# Substitutions in a minibinder against YjbR

Target, the YjbR protein from Actinomycetes: MATSAHVRTIALGLPETEERTTWNQPTFRVQGKIFCWLTEDGAAAGVKVNKAERTELIAADPEKFFHTEHDTRYNVVQIRLDRIDQDELAELVRDAWQATAPARLRSSLEQ

Starting binder, 74 residues: MIELTDEQLIEMARAAISEMSPSEREYYVKNPILAVVGFDDGEYSVDDLSGEQTERREEVYYQVLKEFYEEDQQ

Here is the predicted structure of the unmutated complex.
């Protein structure tokens, strides 16, 4: 089981990542671009993910991953934090960062 | 990186938001992070913008979204 504190720790450990509160929700940004955020109550996190992978995640574990009726066309998935372990959460947050970060930063992380 | 004017940012926002139903606009007004993060699944990517322009685009996008939502309420 993970918490919003785990999301924060994972995201802020990534290169050039900062936390910004945007419209009352914590967002995590690399070069100003959001790749991860927390819901206001801290019960869920959103991450960037391509649509094919989102579909696979939700199909495999719908109690852990979800989207709302209006965001089916967008590259995001929401995660129920109390349903995911910390290692899987870290992998997803890292993947979202890699999908968002400029190429020069992605190279540094591969080491 | 490309530099876009406020007018260009407004036109991009209007194009995307005009395609939404009133129900979609209400949802995104209430969930603005989803609106701005999801917007970049089109021809123009947020990766093409600087960090400062990305933040300006987010502000502009939400302003335009609220205008459409308010019109829907009337």
């Amino acid at each position: 089981m993970a918490t919003s504190a785990h999301v924060r720790t994972i995201a802020l450990g990534l290169p050039e990542t900062e936390e910004r509160t945007t419209w009352n929700q914590p967002t995590f940004r690399v070069q100003g671009k959001i790749f991860c955020w927390l819901t206001e109550d801290g019960a869920a996190a959103g991450v960037k993910v391509n649509k094919a992978e989102r579909t696979e995640l939700i199909a495999a574990d719908p109690e852990k991953f979800f989207h709302t009726e209006h965001d089916t066309r967008y590259n995001v998935v929401q995660i129920r934090l109390d349903r995911i372990d910390q290692d899987e959460l870290a992998e997803l947050v890292r993947d979202a960062w890699q999908a968002t970060a400029p190429a020069r930063l992605r190279s540094s992380l591969e080491q | 990186m490309i530099e876009l004017t406020d007018e260009q940012l407004i036109e991009m926002a209007r194009a995307a938001i005009s395609e939404m139903s009133p129900s979609e606009r209400e949802y995104y007004v209430k969930n603005p992070i989803l609106a701005v993060v999801g917007f970049d699944d089109g021809e123009y990517s947020v990766d093409d913008l600087s960090g400062e322009q990305t933040e300006r685009r987010e502000e502009v996008y939400y302003q335009v979204l609220k205008e459409f939502y308010e019109e829907d309420q009337q």

The binder's helix 3 lay on a largely hydrophobic patch around target W23, I34, W37 and V76. Helix 2 met target H70 and Y74, while helix 4 reached a basic region at target R20, R29 and K33. All structures and binding effects were computed, not measured.

Each variant was built on and compared with the best design so far, called the template.

## Variant 1: M to L at position 20, L to I at 34, D to E at 41

Binder M20 grazed target Y74, L34 rested on target W37, and D41 had no stable partner. The takeaway was that predicted binding held steady, so the template stayed. Binder I34 shifted to target D71 and E41 formed a salt bridge with target K48, without net benefit.

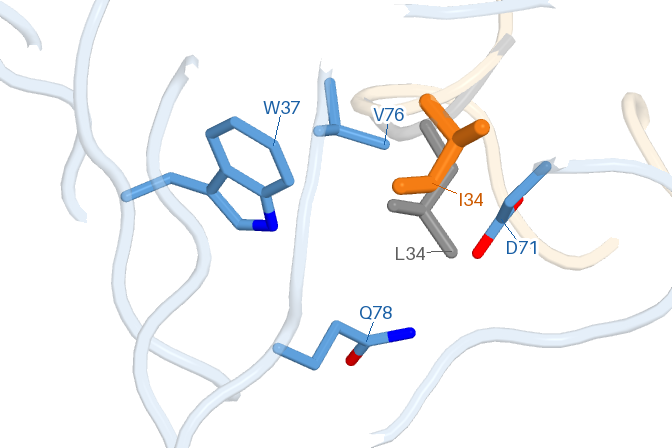
L to I at position 34 near target W37, D71 and V76, with the old side chain gray, the new one orange and target residues blue. These views use one predicted model apiece and draw its polar contacts as dashes; the description keeps to bonds found in a majority of the models.

## Variant 2: Y to L at position 28

Binder Y28 lay against target H70 and Y74, hydrogen-bonding to the H70 backbone. The substitution had no evident effect on predicted binding and was not kept. Leucine retained only Y74, suggesting that the hydrogen bond was dispensable.

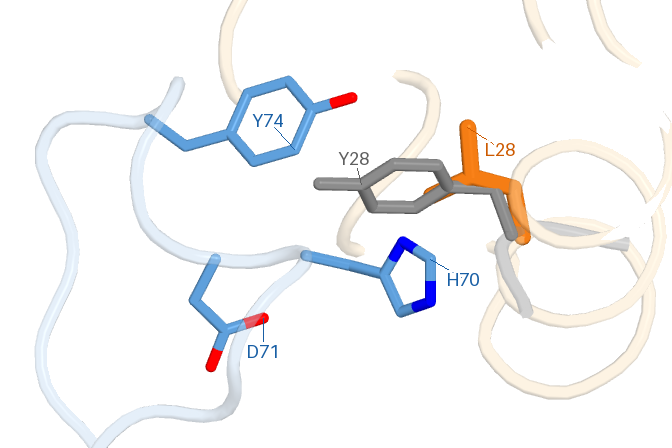
Y to L at position 28, beside target H70, D71 and Y74.

## Variant 3: Y to V at position 28, D to Y at 40, E to F at 58

Binder Y28 touched target H70 and Y74, D40 had no lasting contact, and E58 paired with target R29. The trio was flagged for a predicted affinity loss and dropped. Tyrosine gained backbone hydrogen bonds and phenylalanine reached target W23, perhaps too little to offset the lost salt bridge and valine's poor reach.

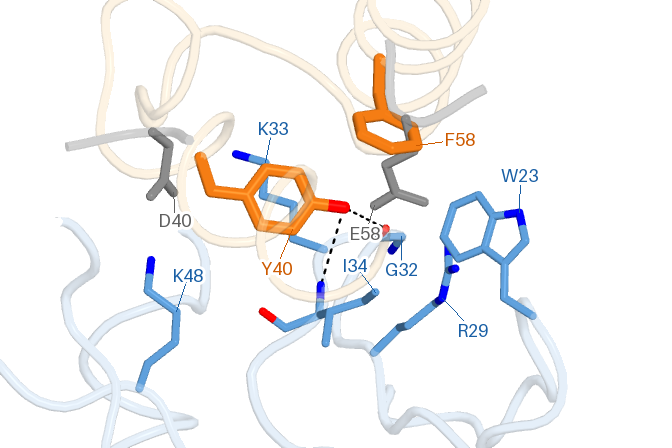
D to Y at position 40 and E to F at 58, near target W23, R29, G32, K33 and I34.

## Variant 4: L to I at position 34, E to M at 55, E to Q at 58

Binder L34 touched target W37, while E55 and E58 formed salt bridges with target R20 and R29, respectively. Modelled engagement of the target intensified, and this variant became the template.

Isoleucine added target D71 and Y74, methionine lay along target R20, R29 and G32, and glutamine hydrogen-bonded to R29 and the G32 backbone. Packing and neutral hydrogen bonds may suit these arginines better than charge pairing, though no substitution was isolated.

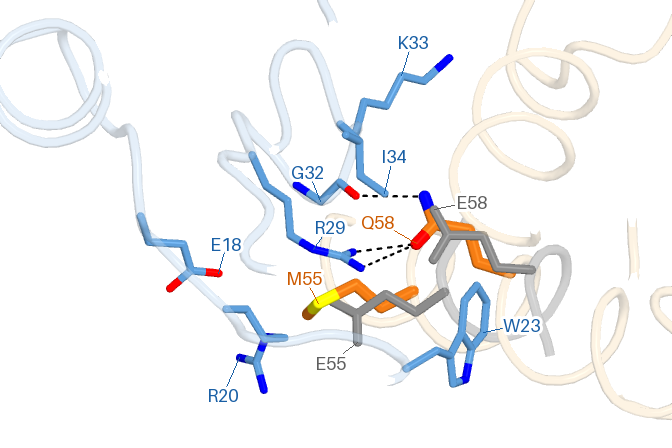
E to M at position 55 and E to Q at 58, near target R20, R29 and G32.

## Variant 5: T to K at position 54

Binder T54 sat against target G32 and K33. The takeaway was that predicted binding deteriorated, so threonine stayed. Lysine kept both contacts and bonded to the target Q31 backbone, but its positive charge was probably unwelcome in this basic region.

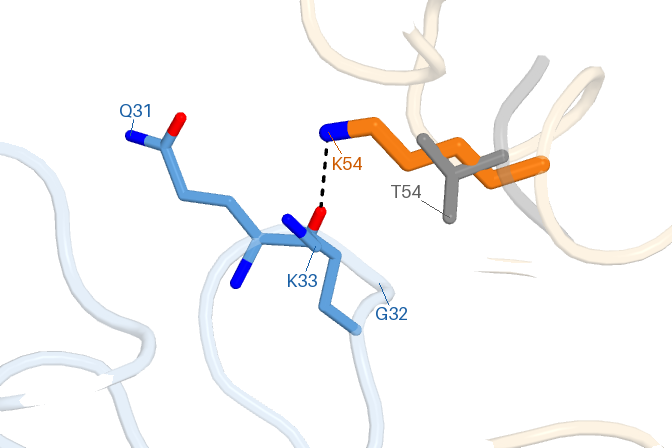
T to K at position 54, beside target Q31, G32 and K33.

## Variant 6: S to E at position 23, Y to L at 28, D to E at 41

Binder S23 grazed target H70, Y28 touched target H70 and Y74, and D41 by now engaged target K48 and N75. The substitutions improved predicted binding, giving a new template.

Binder E23 had no stable partner, leucine kept Y74, and E41 preserved the K48 salt bridge. Binder E24 newly reached target R73 and Y74, and binder I34 reached target V76, so the benefit may have been indirect.

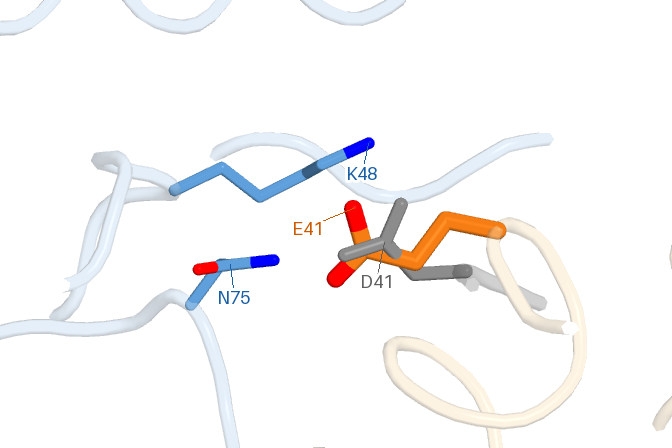
D to E at position 41, beside target K48 and N75.

## Variant 7: P to E at position 32, G to D at 51, M to A at 55

Binder P32 rested on target W23, G51 skimmed target Q31 and G32, and M55 covered target R20, R29 and G32. The set was flagged for a large predicted affinity loss and dropped. The binder could not be placed reliably, leaving no contacts to explain the result.

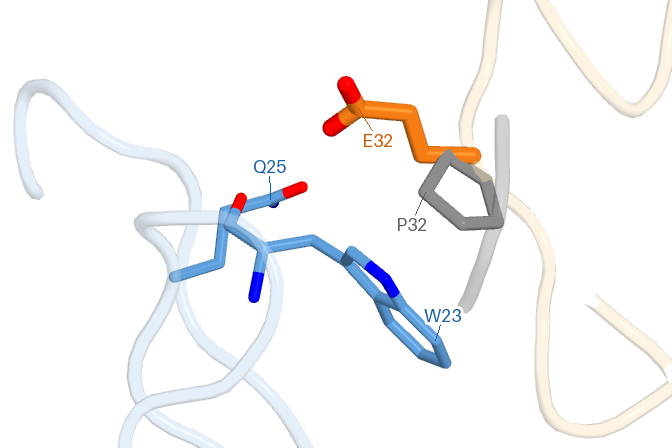
P to E at position 32, laid onto the template's pose near target W23 and Q25.

## Variant 8: E to P at position 41

In a binder loop, E41 formed a salt bridge with target K48. Modelled engagement waned sharply, and glutamate stayed. Proline made no lasting contact, and both the missing charge and its constrained backbone could have contributed.

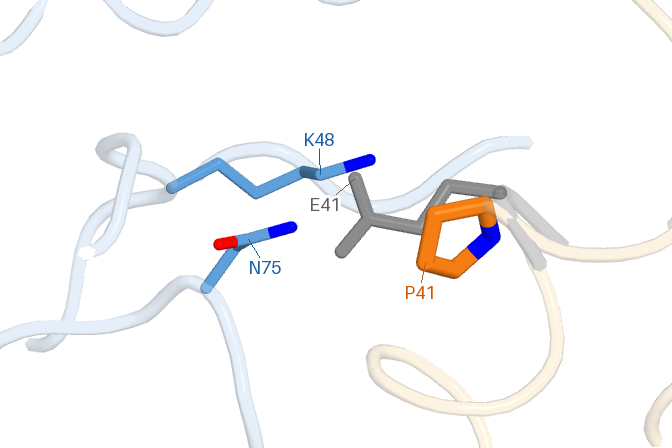
E to P at position 41, near target K48 and N75.

## Variant 9: L to I at position 28, D to F at 40, M to L at 55

Binder L28 touched target Y74, D40 touched target K33, and M55 spanned target R20, R29 and G32. The takeaway was that predicted binding deteriorated greatly, so the template stayed. Isoleucine scarcely reached Y74, phenylalanine found no partner, and leucine lost G32, suggesting looser packing at several places.

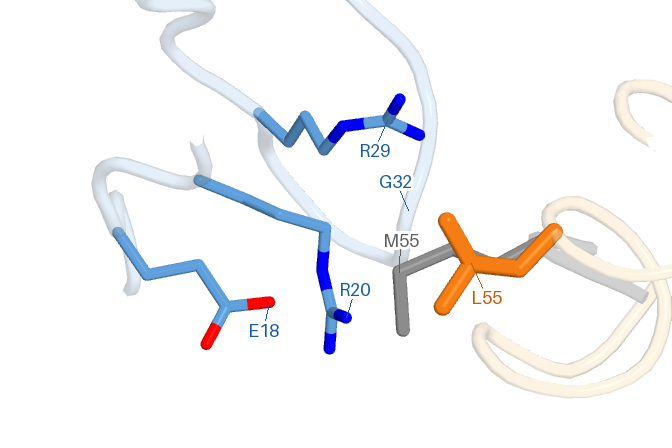
M to L at position 55, near target R20, R29 and G32.

## Variant 10: V to E at position 36

Binder V36 lay against target W23. The substitution greatly weakened predicted binding and was dropped. Glutamate paired with target R29 and touched target I34, but both it and binder I33 lost W23. A salt bridge apparently could not replace hydrophobic cover of the tryptophan.

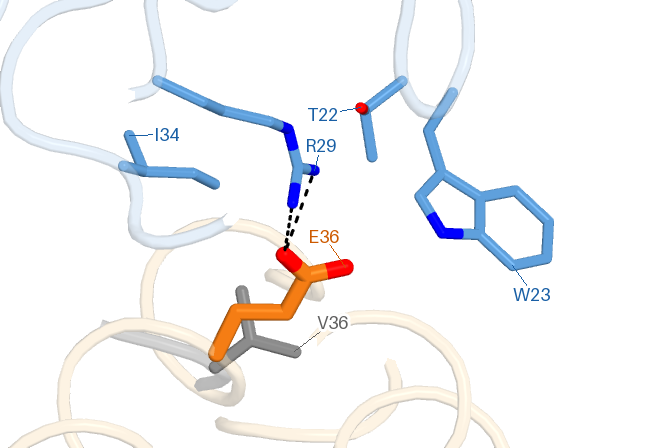
V to E at position 36, near target W23, R29 and I34.

## Variant 11: L to Y at position 28

Binder L28 touched target Y74. This reversal was flagged for a predicted affinity loss, and leucine stayed. Tyrosine recovered its bond to the target H70 backbone, but binder E24 lost target R73 and Y74. Those E24 contacts were absent in variant 2, which may explain why the choice mattered only now.

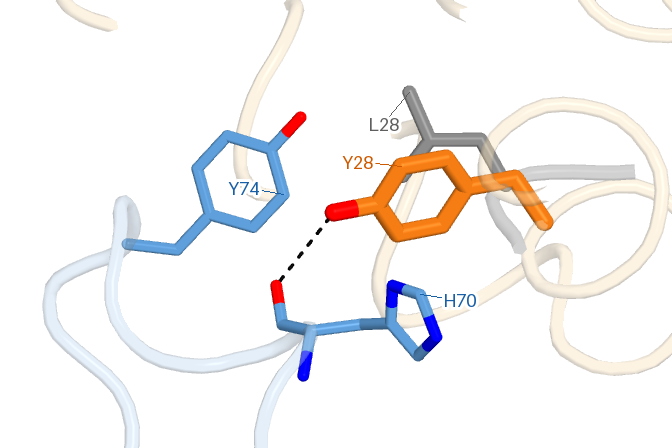
L to Y at position 28, beside target H70 and Y74.

## Variant 12: L to I at position 28, E to I at 41, M to I at 55

Binder L28 met target Y74, E41 paired with target K48, and M55 covered target R20, R29 and G32. Modelled engagement waned steeply, and the template stood. The isoleucines gave up the salt bridge, R29 and most of the Y74 contact, any of which could have mattered.

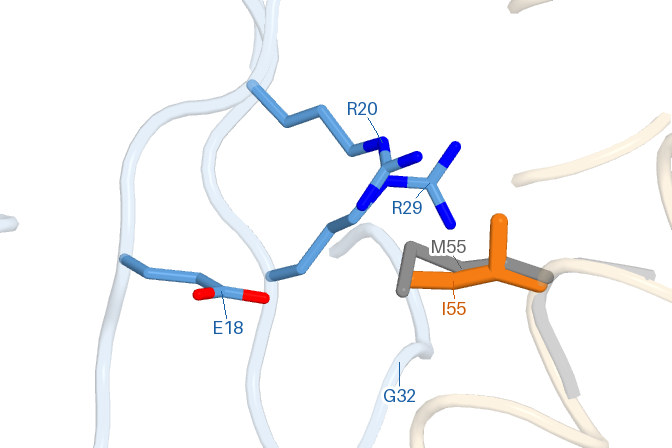
M to I at position 55, near target R20, R29 and G32.

## Variant 13: S to A at position 45

Binder S45, in a loop, had no lasting target contact. The takeaway was that predicted binding improved, making this the template. Alanine had no stable partner either, so contacts did not explain the gain.

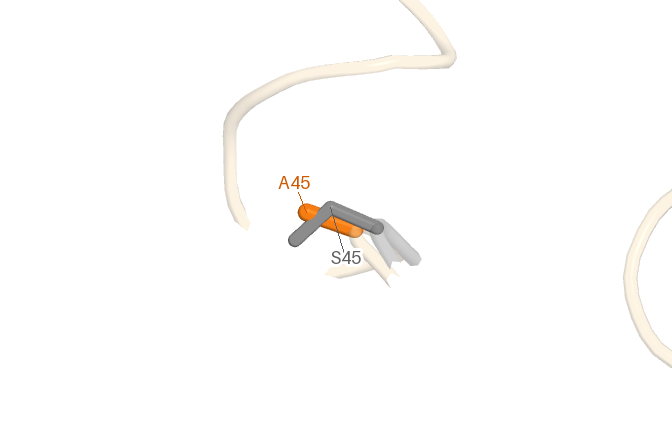
S to A at position 45, with no target residue close enough to draw.

## Variant 14: Y to L at position 27, I to V at 34, L to K at 49

Binder Y27 touched target H70 and Y74 and hydrogen-bonded to target D71. Binder I34 met target W37, Y74 and V76, while L49 grazed target Q31. The substitutions greatly weakened predicted binding and were dropped. Leucine kept only H70, valine kept only Y74, and lysine stayed peripheral. The smaller side chains probably underfilled the site.

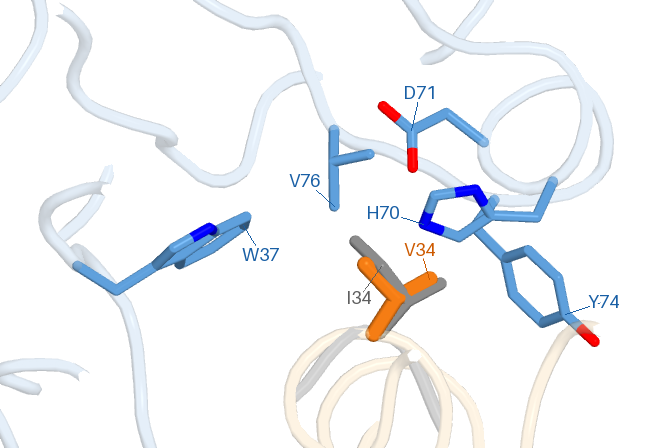
I to V at position 34, near target W37, Y74 and V76.

## Variant 15: Y to T at position 27, M to Y at 55, Y to S at 62

Binder Y27 engaged target H70, D71 and Y74, M55 covered target R20, R29 and G32, and Y62 touched target W23. The trio was flagged for a large predicted affinity loss and discarded. Threonine kept only H70, the new tyrosine missed G32, and serine hardly reached W23. Removing two aromatic rings plausibly contributed.

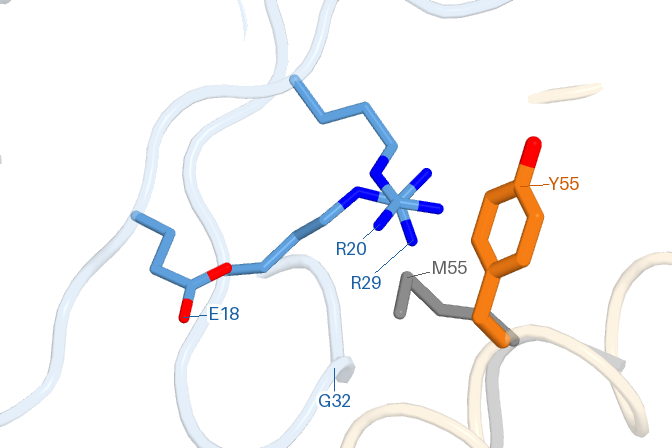
M to Y at position 55, near target R20, R29 and G32.

## Variant 16: E to I at position 24, I to L at 34, Y to F at 62

Binder E24 bonded to target R73 and Y74, binder I34 met target W37, Y74 and V76, and Y62 touched target W23. Modelled engagement waned sharply, so the template stayed. Phenylalanine kept W23, but isoleucine lost the polar bonds and leucine traded W37 for target H70 and D71. Either loss could have been responsible.

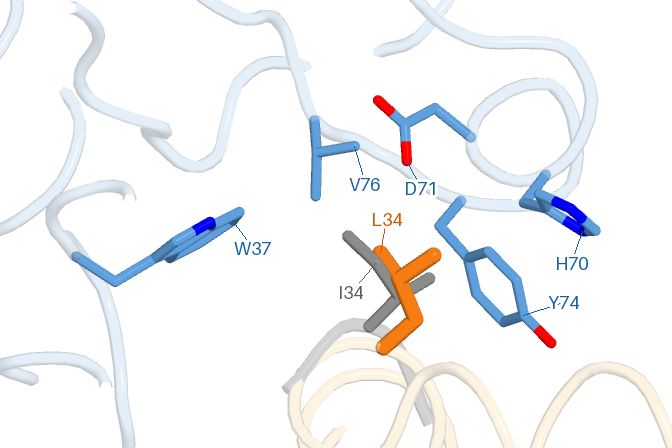
I to L at position 34, near target W37, H70, D71, Y74 and V76.

## Variant 17: G to L at position 38

Binder G38, in helix 3, just brushed target Y74. The takeaway was that predicted binding deteriorated greatly, and glycine stayed. Leucine pressed against Y74 while binder E41 lost its salt bridge to target K48, suggesting that the added bulk displaced the helix.

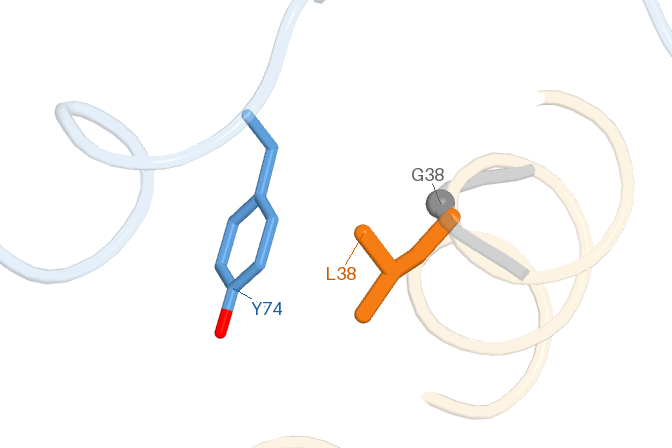
G to L at position 38, beside target Y74.

## Variant 18: M to V at position 1, G to W at 38, M to E at 55

Binder M1 grazed target Q31, G38 brushed target Y74, and M55 covered target R20, R29 and G32. The substitutions greatly weakened predicted binding and were dropped. Valine had no partner, tryptophan met Y74, and glutamate paired with R20. Binder I33 and V36 both lost target W23, again consistent with bulk unseating helix 3.

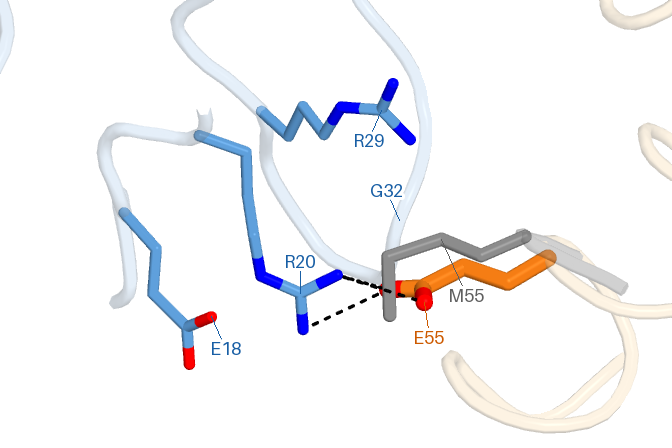
M to E at position 55, near target E18, R20, R29 and G32.

## The final design

Variant 13 was best overall, with far better predicted binding than the start. It carried the substitutions from variants 4, 6 and 13.

Final sequence: MIELTDEQLIEMARAAISEMSPEEREYLVKNPIIAVVGFDEGEYAVDDLSGEQTMRRQEVYYQVLKEFYEEDQQ

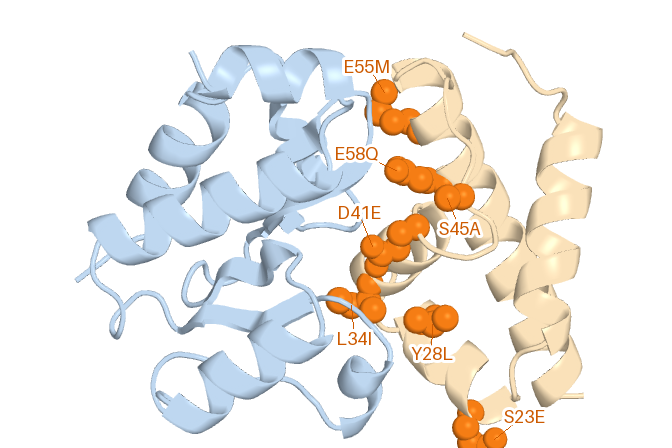
The final complex, with the target pale blue, the binder pale orange and side chains changed from the start as orange spheres.

## What this target wants from a binder

The predictions favored a closely fitting hydrophobic helix 3. Binder P32, I33 and V36, joined by Y62 from helix 4, covered target W23. Binder I34 sat on target W37, Y74 and V76, V37 met target I34 and K48, and glycine at 38 appeared to leave necessary room.

Around this core, they favored glutamate at 41 for target K48, and binder E24, Y27 and L28 around target Y74. Target R20, R29 and G32 were best served by the neutral binder residues T54, M55 and Q58. Alanine at 45 helped for unexplained reasons. Several preferences, including those at 24, 27, 34, 55 and 58, rested only on combined substitutions.

Single substitutions argued against glutamate at 36, bulk at 38, proline at 41, lysine at 54 and, in the later template, tyrosine at 28. An added hydrogen bond or salt bridge did not rescue predicted binding when it cost packing on target W23 or the contacts of binder E24.